# Redesigning a minibinder against 7-carboxy-7-deazaguanine synthase

The target is 7-carboxy-7-deazaguanine synthase from an unclassified member of the Chloroflexota.

Target sequence: MTSTLPVRPFVRQNRFLVNEIFYSIQGEGASIGLPAIFLRLQVCNLTCDWCDTRYTWDINHPDYNKYREVSVDELVPLLESYPCRRLIITGGEPFLHAAVIEQLLERLGPEWQIEIETNGTLPGRASIRERCQLNISPKLPSAHNRAKAIRPAVLDLLKQSPNPWFKFVVAGQADFEAMVKVIDECGLPQERIIVMPEGQDPTTLAEHALEVVELVKEKGYRLLPRLHVLLYGNRRGV

Starting binder: MEAYITEEEALRVARAFRRLMKEKGGSNHADISNVDDAMNFIYGYLDKEDFIQLLDLLIDQYPDEADFFREIKERVEAS

Structure prediction before any mutation:
Amino acid sequence: MTSTLPVRPFVRQNRFLVNEIFYSIQGEGASIGLPAIFLRLQVCNLTCDWCDTRYTWDINHPDYNKYREVSVDELVPLLESYPCRRLIITGGEPFLHAAVIEQLLERLGPEWQIEIETNGTLPGRASIRERCQLNISPKLPSAHNRAKAIRPAVLDLLKQSPNPWFKFVVAGQADFEAMVKVIDECGLPQERIIVMPEGQDPTTLAEHALEVVELVKEKGYRLLPRLHVLLYGNRRGV
Amino acid sequence: MEAYITEEEALRVARAFRRLMKEKGGSNHADISNVDDAMNFIYGYLDKEDFIQLLDLLIDQYPDEADFFREIKERVEAS
């Protein structure tokens, strides 16, 4: 049964589709500024217009095929070779790898701090939601996704995990209003909301932040930069 | 959940597809052990048109369960 479903590479039960692994600083969210190992996984279920990692899902991107299959057995010693025990699993959409992530978590000791960067459209697995910091980035209508990008039942499930954070990338007031609608509709807790300006360079980040700063003050949310963009722009692997 | 499918329906659909893949001699897909796995599969790999095609395949292959899959398909087409 080699059905025409789906067009993206299919994730196997015991292997990651790894785009890149690198050691850098967490540039976003509640853990901003902390050194971490980044594991970027291939494949995403969304097609955001402004995605800065299109090579993980856009079949037309020239770097789309630059990933490799890596087993958990191969990955563990590679991760352990780095001088830190914070791992950020990102992508694409990591929860397409949920079963393999669970296997990895069973192999890593309790000293590991694990973060998942997810778009909030997939539940993952219960063990992952319990063990990891969830950095959840719901995609607003301005991303123009073909697939449904806001799934209230999934967000409701994720907000009940022990350590959820909801990060919204906003380009201006219209995005901010759309964000507030999602927050209100899904009952997302105010103290877990992080607003981040959209942009791939420092000038655009500043412009978009200024457009929303007064609204953030009014709502009592957190406004954070995207530190890696300030330092490196859109450079990969840093 | 979604307007056209419940979690329990998603689990049953995903498991039926997994069973079909095993019967046809292929087994590269991740196991569908629970509702989370089913939702990851359906929301992660299938747009609306793909989901309809999967339901049509299941209707054809499992006539004794076809009414269940047809009911879901009708809801999906109407959404």

All structures and shifts in binding described here are computed predictions, unconfirmed by experiment.

## Step 1: L20K, G44F, L54M

With L20K, G44F and L54M, the modelled interaction gets much weaker, and the starting design remains the parent. The variant cannot be placed reliably on the target. In the parent, L20 makes no lasting contact, L54 grazes target L5, and G44 in helix 2 lies against target N45, L96 and L122. A phenyl ring may not fit in the glycine's place, though any of the three mutations could be responsible.

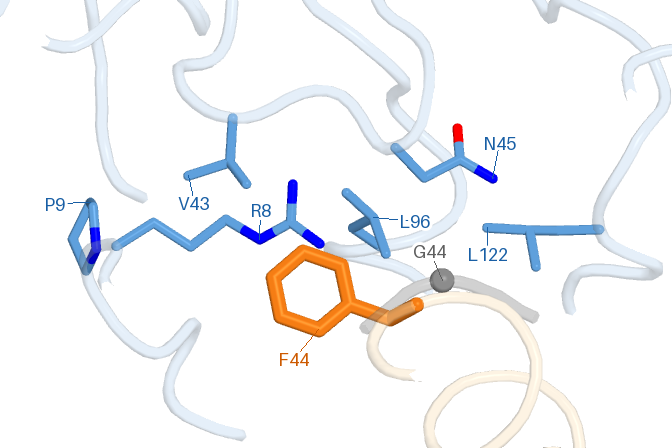
Binder G44F, with the old residue in gray, the new one in orange, and target residues including N45, L96 and L122 in blue. The close-ups each come from a single predicted structure, whose polar contacts are dashed; the discussion ignores those that don't recur across predictions.

## Step 2: K24R, H29L, A30I

K24R, H29L and A30I strengthen the modelled interaction, giving a new parent. Packing against target F10 passes along the binder's loop from H29 to I30, whose branched hydrocarbon plausibly suits the aromatic ring. L29 only brushes target V11 and Q13, and R24 has no consistent partner. Elsewhere, binder D31 gains a salt bridge to target R125, while binder E2 loses one to target K148.

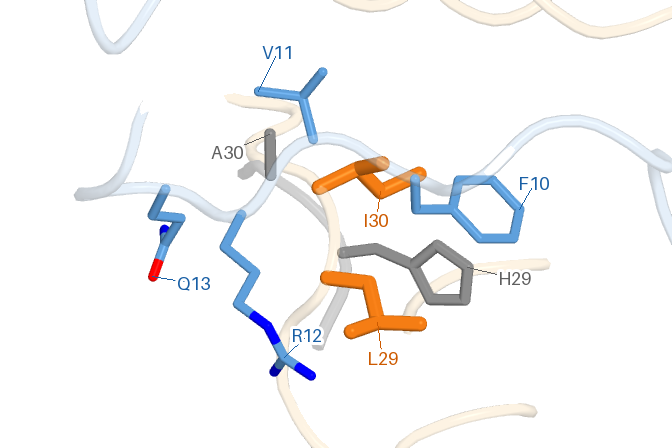
Binder H29L and A30I beside target F10, V11, R12 and Q13.

## Step 3: M1A, F17S, D37L

The modelled interaction is far weaker after M1A, F17S and D37L, and no dependable complex emerges. In the parent, M1 rests on target K148, F17 in helix 1 meets target L5, and D37 in helix 2 pairs with target R125. Serine offers little hydrophobic surface and leucine cannot form a salt bridge, so several supports probably go at once.

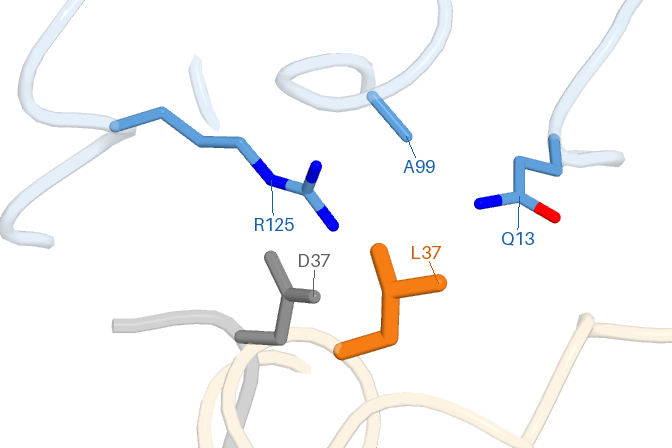
Binder D37L with target Q13, A99 and R125.

## Step 4: N28S, L46R, Q53S

Combining N28S, L46R and Q53S weakens the modelled interaction sharply. Binder L46 only grazes target P6, whereas R46 reaches target N45, T47 and the W57 backbone, but also approaches target R146, which may repel it. Binder S53 lacks the glutamine's hydrogen bond to target S3, binder Y45 comes off target L96, and S28 stays peripheral. The new contacts apparently do not repay these costs.

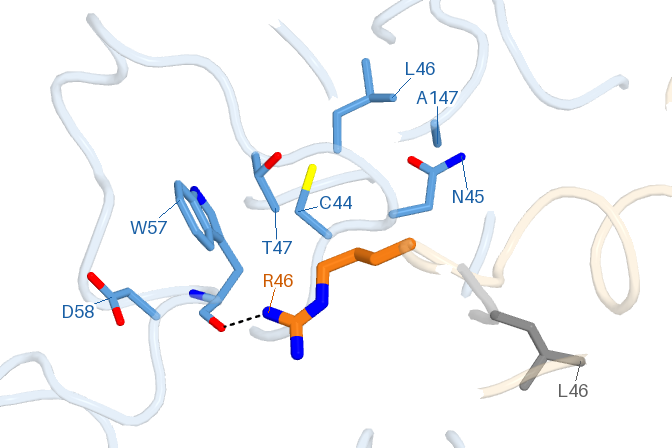
Binder L46R near target N45, T47 and W57, with the parent laid onto the new pose.

## Step 5: D31Y, Y43Q, L57E

D31Y, Y43Q and L57E leave the modelled interaction much weaker, with the binder's position uncertain. The parent's D31 pairs with target R125, and its L57 lies on target M1. Its Y43 packs against target R151 and makes a backbone hydrogen bond to target N45. Glutamine could keep a backbone bond, but it has no aromatic face to offer the arginine.

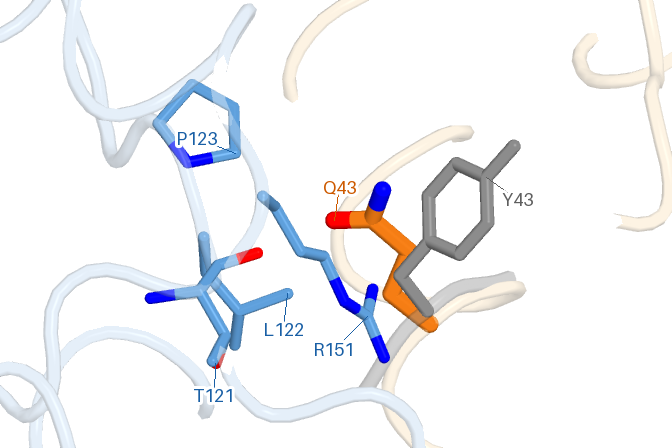
Binder Y43Q among target T121, L122, P123 and R151.

## Step 6: M1F, D31E, D36Q, G44E

Under M1F, D31E, D36Q and G44E, the modelled interaction weakens greatly, and no trustworthy arrangement is found. The parent's D36 sits against target P123 and R125, hydrogen-bonds to the A126 backbone and forms a salt bridge with R129. Glutamine removes the charge behind that pairing, while glutamate at binder position 44 may force a charge against target L96 and L122.

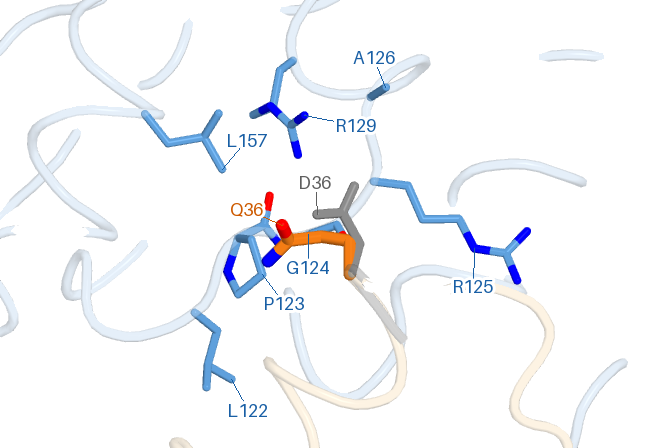
Binder D36Q, laid onto the parent's pose, with target P123, R125, A126 and R129.

## Step 7: F17I, D36A, M39T, L54I

This step brings F17I, D36A, M39T and L54I, and the modelled interaction gets far weaker. With no reliable complex, the only clues come from the parent, where D36 and M39 both cover target P123. Shortening both probably uncovers the proline, and alanine cannot pair with target R129. The two isoleucines also alter the surface facing target L5.

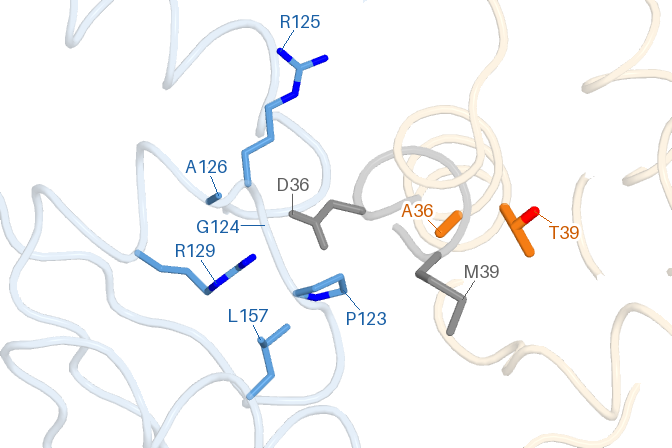
Binder D36A and M39T, superposed on the parent's pose, beside target P123, A126 and R129.

## Step 8: M1S, D36G, L46F

A much weaker modelled interaction follows M1S, D36G and L46F, and the variant finds no convincing site. Glycine deletes the carboxylate that engages target R129, and its flexibility may also loosen helix 2. The binder's M1 contact with target K148 and light L46 contact with target P6 are put at risk too.

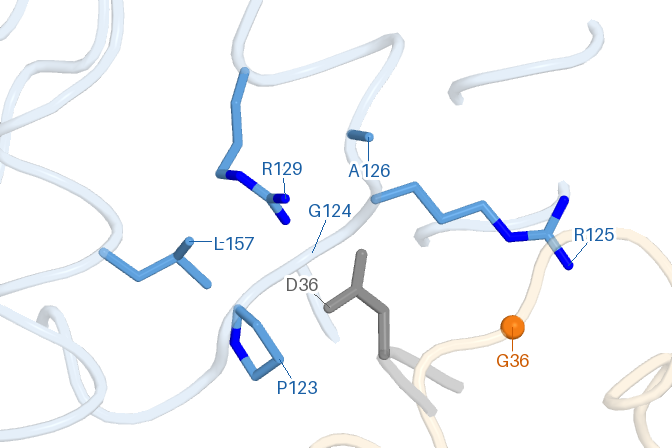
Binder D36G, placed in the parent's pose, facing target P123, R125, A126 and R129.

## Step 9: R15K, S27G, D31S, S33D

With R15K, S27G, D31S and S33D, the modelled interaction gets stronger, and all four are carried forward. The salt bridge to target R125 moves from binder position 31 to 33, and binder E2 regains its pairing with target K148. Neither K15 nor G27 holds a target contact. The loop may simply sit better this way, but no single mutation can take the credit.

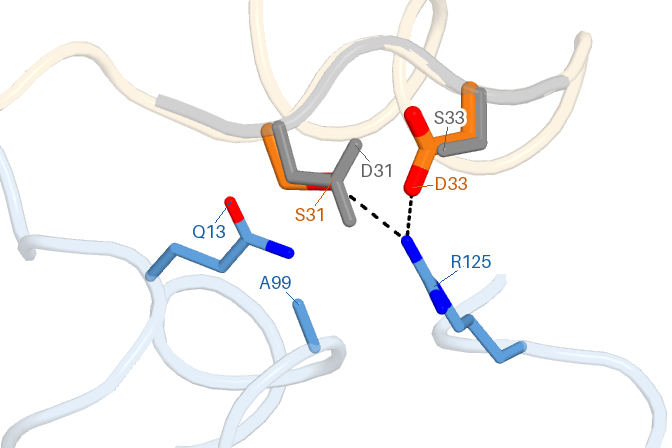
Binder D31S and S33D around target Q13, A99 and R125.

## Step 10: S31Y, D36T, G44W

S31Y, D36T and G44W make the modelled interaction far weaker, leaving the binding geometry unresolved. Threonine is uncharged, so it cannot replace binder D36 opposite target R129. Tyrosine and tryptophan add large rings where the parent's small S31 and G44 already brush the target, so crowding is also plausible.

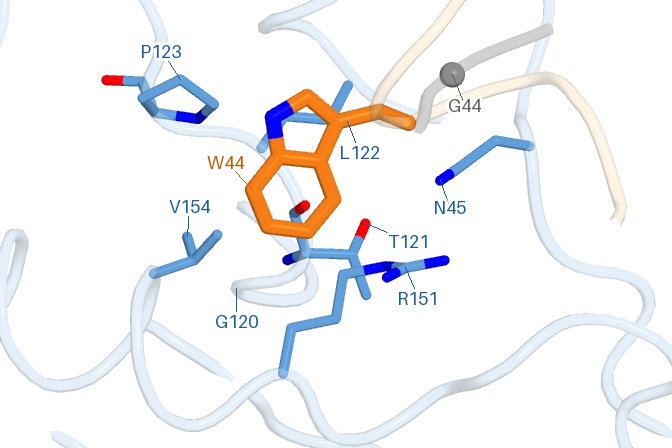
Binder G44W, overlaid on the parent's pose, near target N45, L122, P123 and R151.

## Step 11: N28Q, N40V, Y43S

The modelled interaction weakens steeply with N28Q, N40V and Y43S, and the binder has no well-defined placement. The parent's N40 lies over target P123 and G124 and hydrogen-bonds to the G124 backbone, which a valine side chain cannot do. Serine removes the ring that meets target R151, and glutamine lengthens a side chain already resting on target R12.

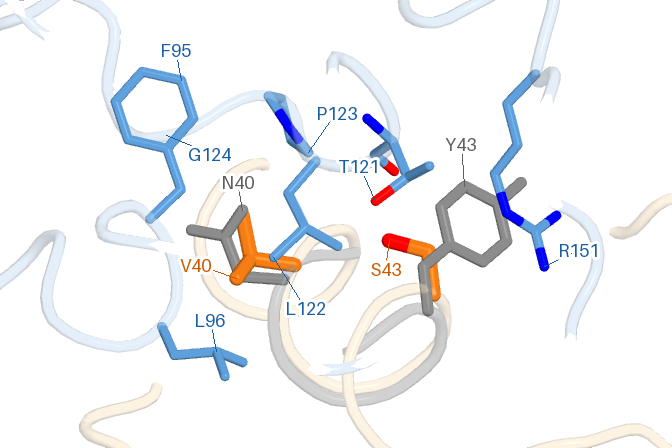
Binder N40V and Y43S, set in the parent's pose, with target P123, G124 and R151.

## Step 12: N28P, N40F, Y43A, D50E

After N28P, N40F, Y43A and D50E, the modelled interaction is much weaker. The binder docks differently: F40 meets target A153, V154 and L157 instead of P123 and G124, and E50 pairs with target R151, which A43 no longer holds. Binder P28 leaves target R12. The new contacts look reasonable individually, but they belong to a less favorable complex.

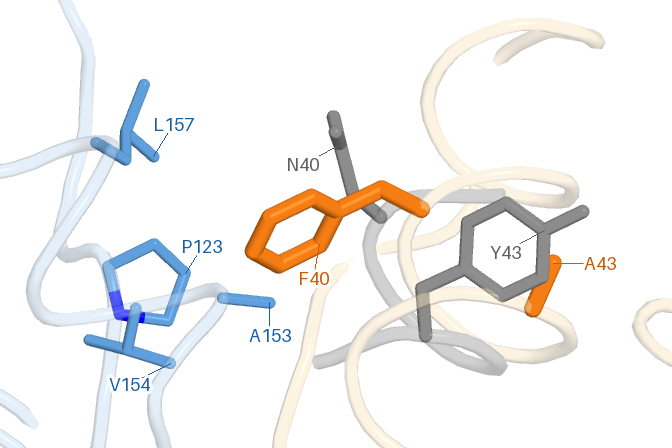
Binder N40F and Y43A with target P123, A153, V154 and L157, the parent laid onto the new pose.

## Step 13: E2D, Y45R, Q53M

E2D, Y45R and Q53M give a weaker modelled interaction. The parent's Y45 nestles among target P6, F10 and L96 and hydrogen-bonds to the V11 backbone. R45 keeps only the contact with target F10, a plausible source of the loss. Binder D2 pairs with target K148 and R151 but lets go of A153, and binder M53 trades a hydrogen bond to target T4 for packing against P6.

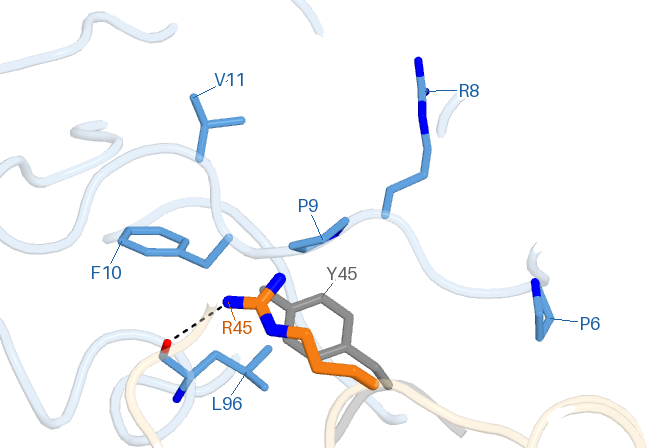
Binder Y45R among target P6, F10, V11 and L96.

## Step 14: S31F, Y45F, L46F

Introducing S31F, Y45F and L46F greatly weakens the modelled interaction. Binder F45 still meets target F10 and L96, but loses P6 and, lacking a hydroxyl, the bond to the V11 backbone. New packing by binder F31 on target Q13 and A99, and by binder F46 on target P6, does not compensate. This suggests the hydroxyl matters, although the added rings may carry their own costs.

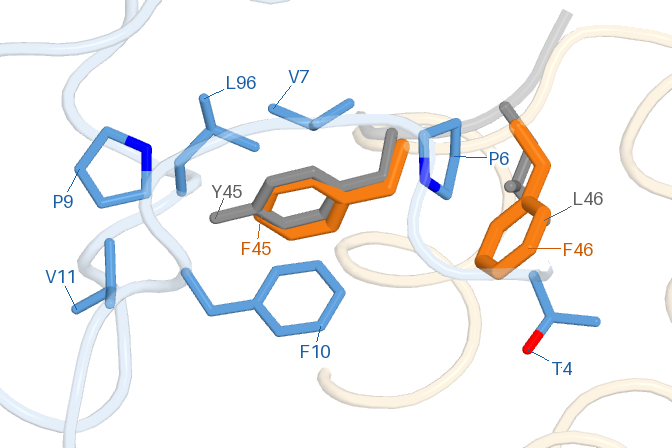
Binder Y45F and L46F beside target P6, F10, V11 and L96.

## Step 15: E2D, M21Q, F41M

The modelled interaction gets weaker with E2D, M21Q and F41M. Binder F41 packs against target F10 and binder M21 brushes it, but neither replacement does, and binder Y45 loses its bond to the target V11 backbone. The hydrophobic cluster around target F10 may therefore help position the tyrosine. The shorter D2 pairs with target R151 but gives up K148 and A153.

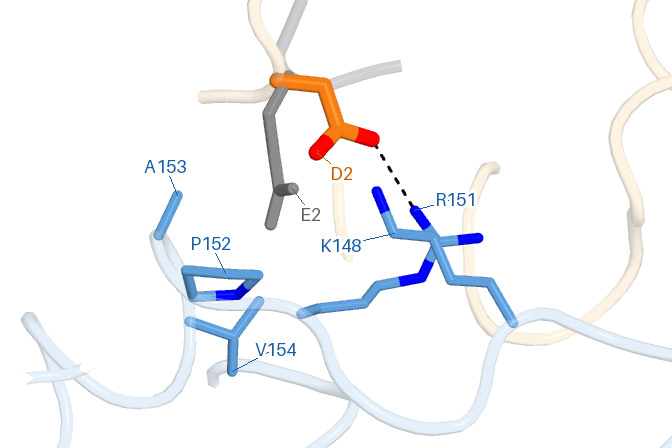
Binder E2D near target K148, R151 and A153.

## Step 16: F17M, G44F, Y45W, L57F

Together, F17M, G44F, Y45W and L57F yield a far weaker modelled interaction and no credible docking. Binder positions 44 and 45 both grow beside target L96, which probably crowds this end of helix 2, and tryptophan lacks the tyrosine's hydroxyl. The other mutations alter side chains that rest on target L5 and M1.

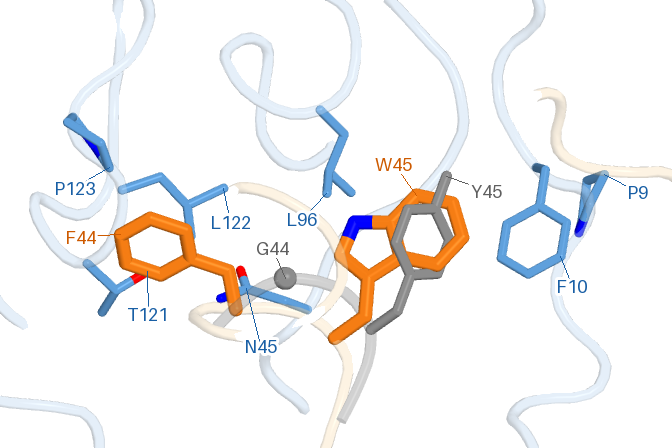
Binder Y45W and G44F, mapped onto the parent's pose, with target F10, N45, L96 and L122.

## Step 17: A3L, Y4K, D33Q

A3L, Y4K and D33Q make the modelled interaction stronger, and this variant becomes the parent. Binder positions 3 and 4 have no persistent contact before or after, and Q33 gives up the salt bridge to target R125, so the mutated residues' own contacts do not explain the gain. It may be indirect: binder F17 now reaches target F10, and both binder R18 and the L29 backbone hydrogen-bond to target Q13.

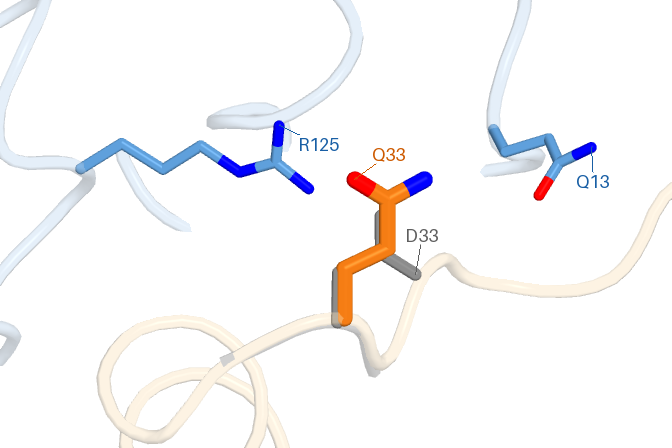
Binder D33Q with target Q13 and R125.

## Step 18: N34Q, D36G, L46M

With N34Q, D36G and L46M, the modelled interaction becomes much weaker, and the complex is too uncertain to interpret. In the parent, N34 only skims target R125 and L46 rests on target P6, whereas D36 engages target P123 through A126 as well as R129. Losing the aspartate is the likeliest cause, though it never changes alone.

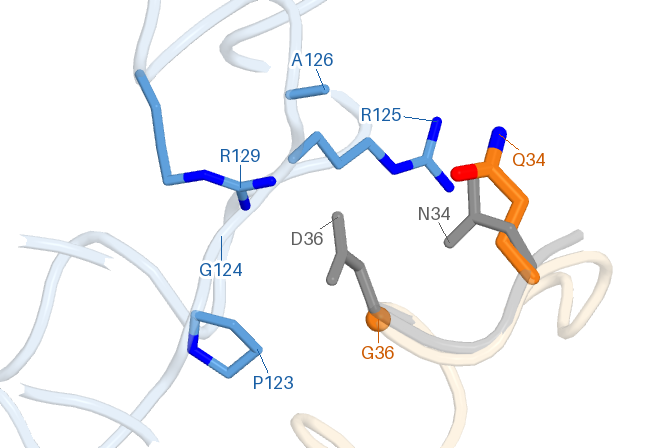
Binder D36G and N34Q opposite target P123, G124, R125, A126 and R129.

## The final design and what the target wants

The best design comes from step 17, and its modelled interaction is far stronger than the starting binder's, with a confidently predicted interface. It carries A3L, Y4K, R15K, K24R, S27G, H29L, A30I, D31S and S33Q, accumulated over steps 2, 9 and 17.

Final binder: MELKITEEEALRVAKAFRRLMKERGGGNLISIQNVDDAMNFIYGYLDKEDFIQLLDLLIDQYPDEADFFREIKERVEAS

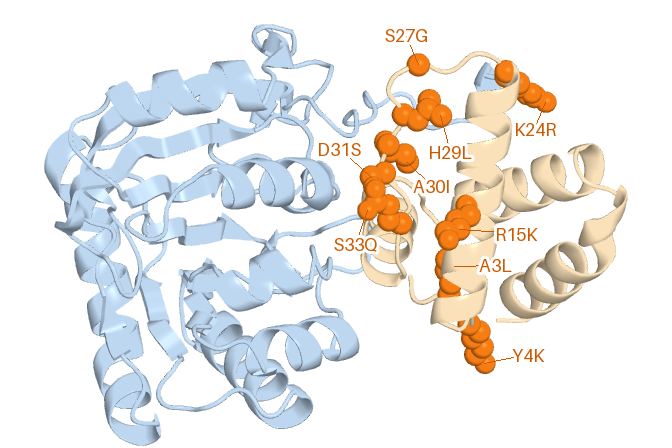
The whole final complex, with the target in pale blue, the binder in pale orange, and side chains that differ from the start as orange spheres.

Every step changes several residues, so preferences at single positions are inferences. Still, all the predicted gains leave helix 2 intact and include a mutation in the loop before it.

Along target P123 to R129, the predictions favor aspartates at binder positions 36 and 37, pairing with target R129 and R125 respectively. They also favor binder M39 over target P123, an N40 amide bonded to the target G124 backbone, and an aromatic Y43 against target R151. An additional acid at binder position 31 or 33 appears dispensable, since the final S31 hydrogen-bonds to target R125 instead.

Around target F10, the predictions favor a hydrophobic cluster of binder F17, M21, I30, F41 and Y45. Tyrosine suits position 45 because it combines packing against target F10 and L96 with hydrogen bonds to the P9 and V11 backbone. At the edges, binder R18 and the L29 backbone hold target Q13, binder N28 meets target R12, and binder L46 covers target P6.

The predictions disfavor mutation sets that replace binder D36 or D37, enlarge G44, exchange N40 or L46, or remove either tyrosine at 43 and 45, even when the variant picks up new contacts elsewhere.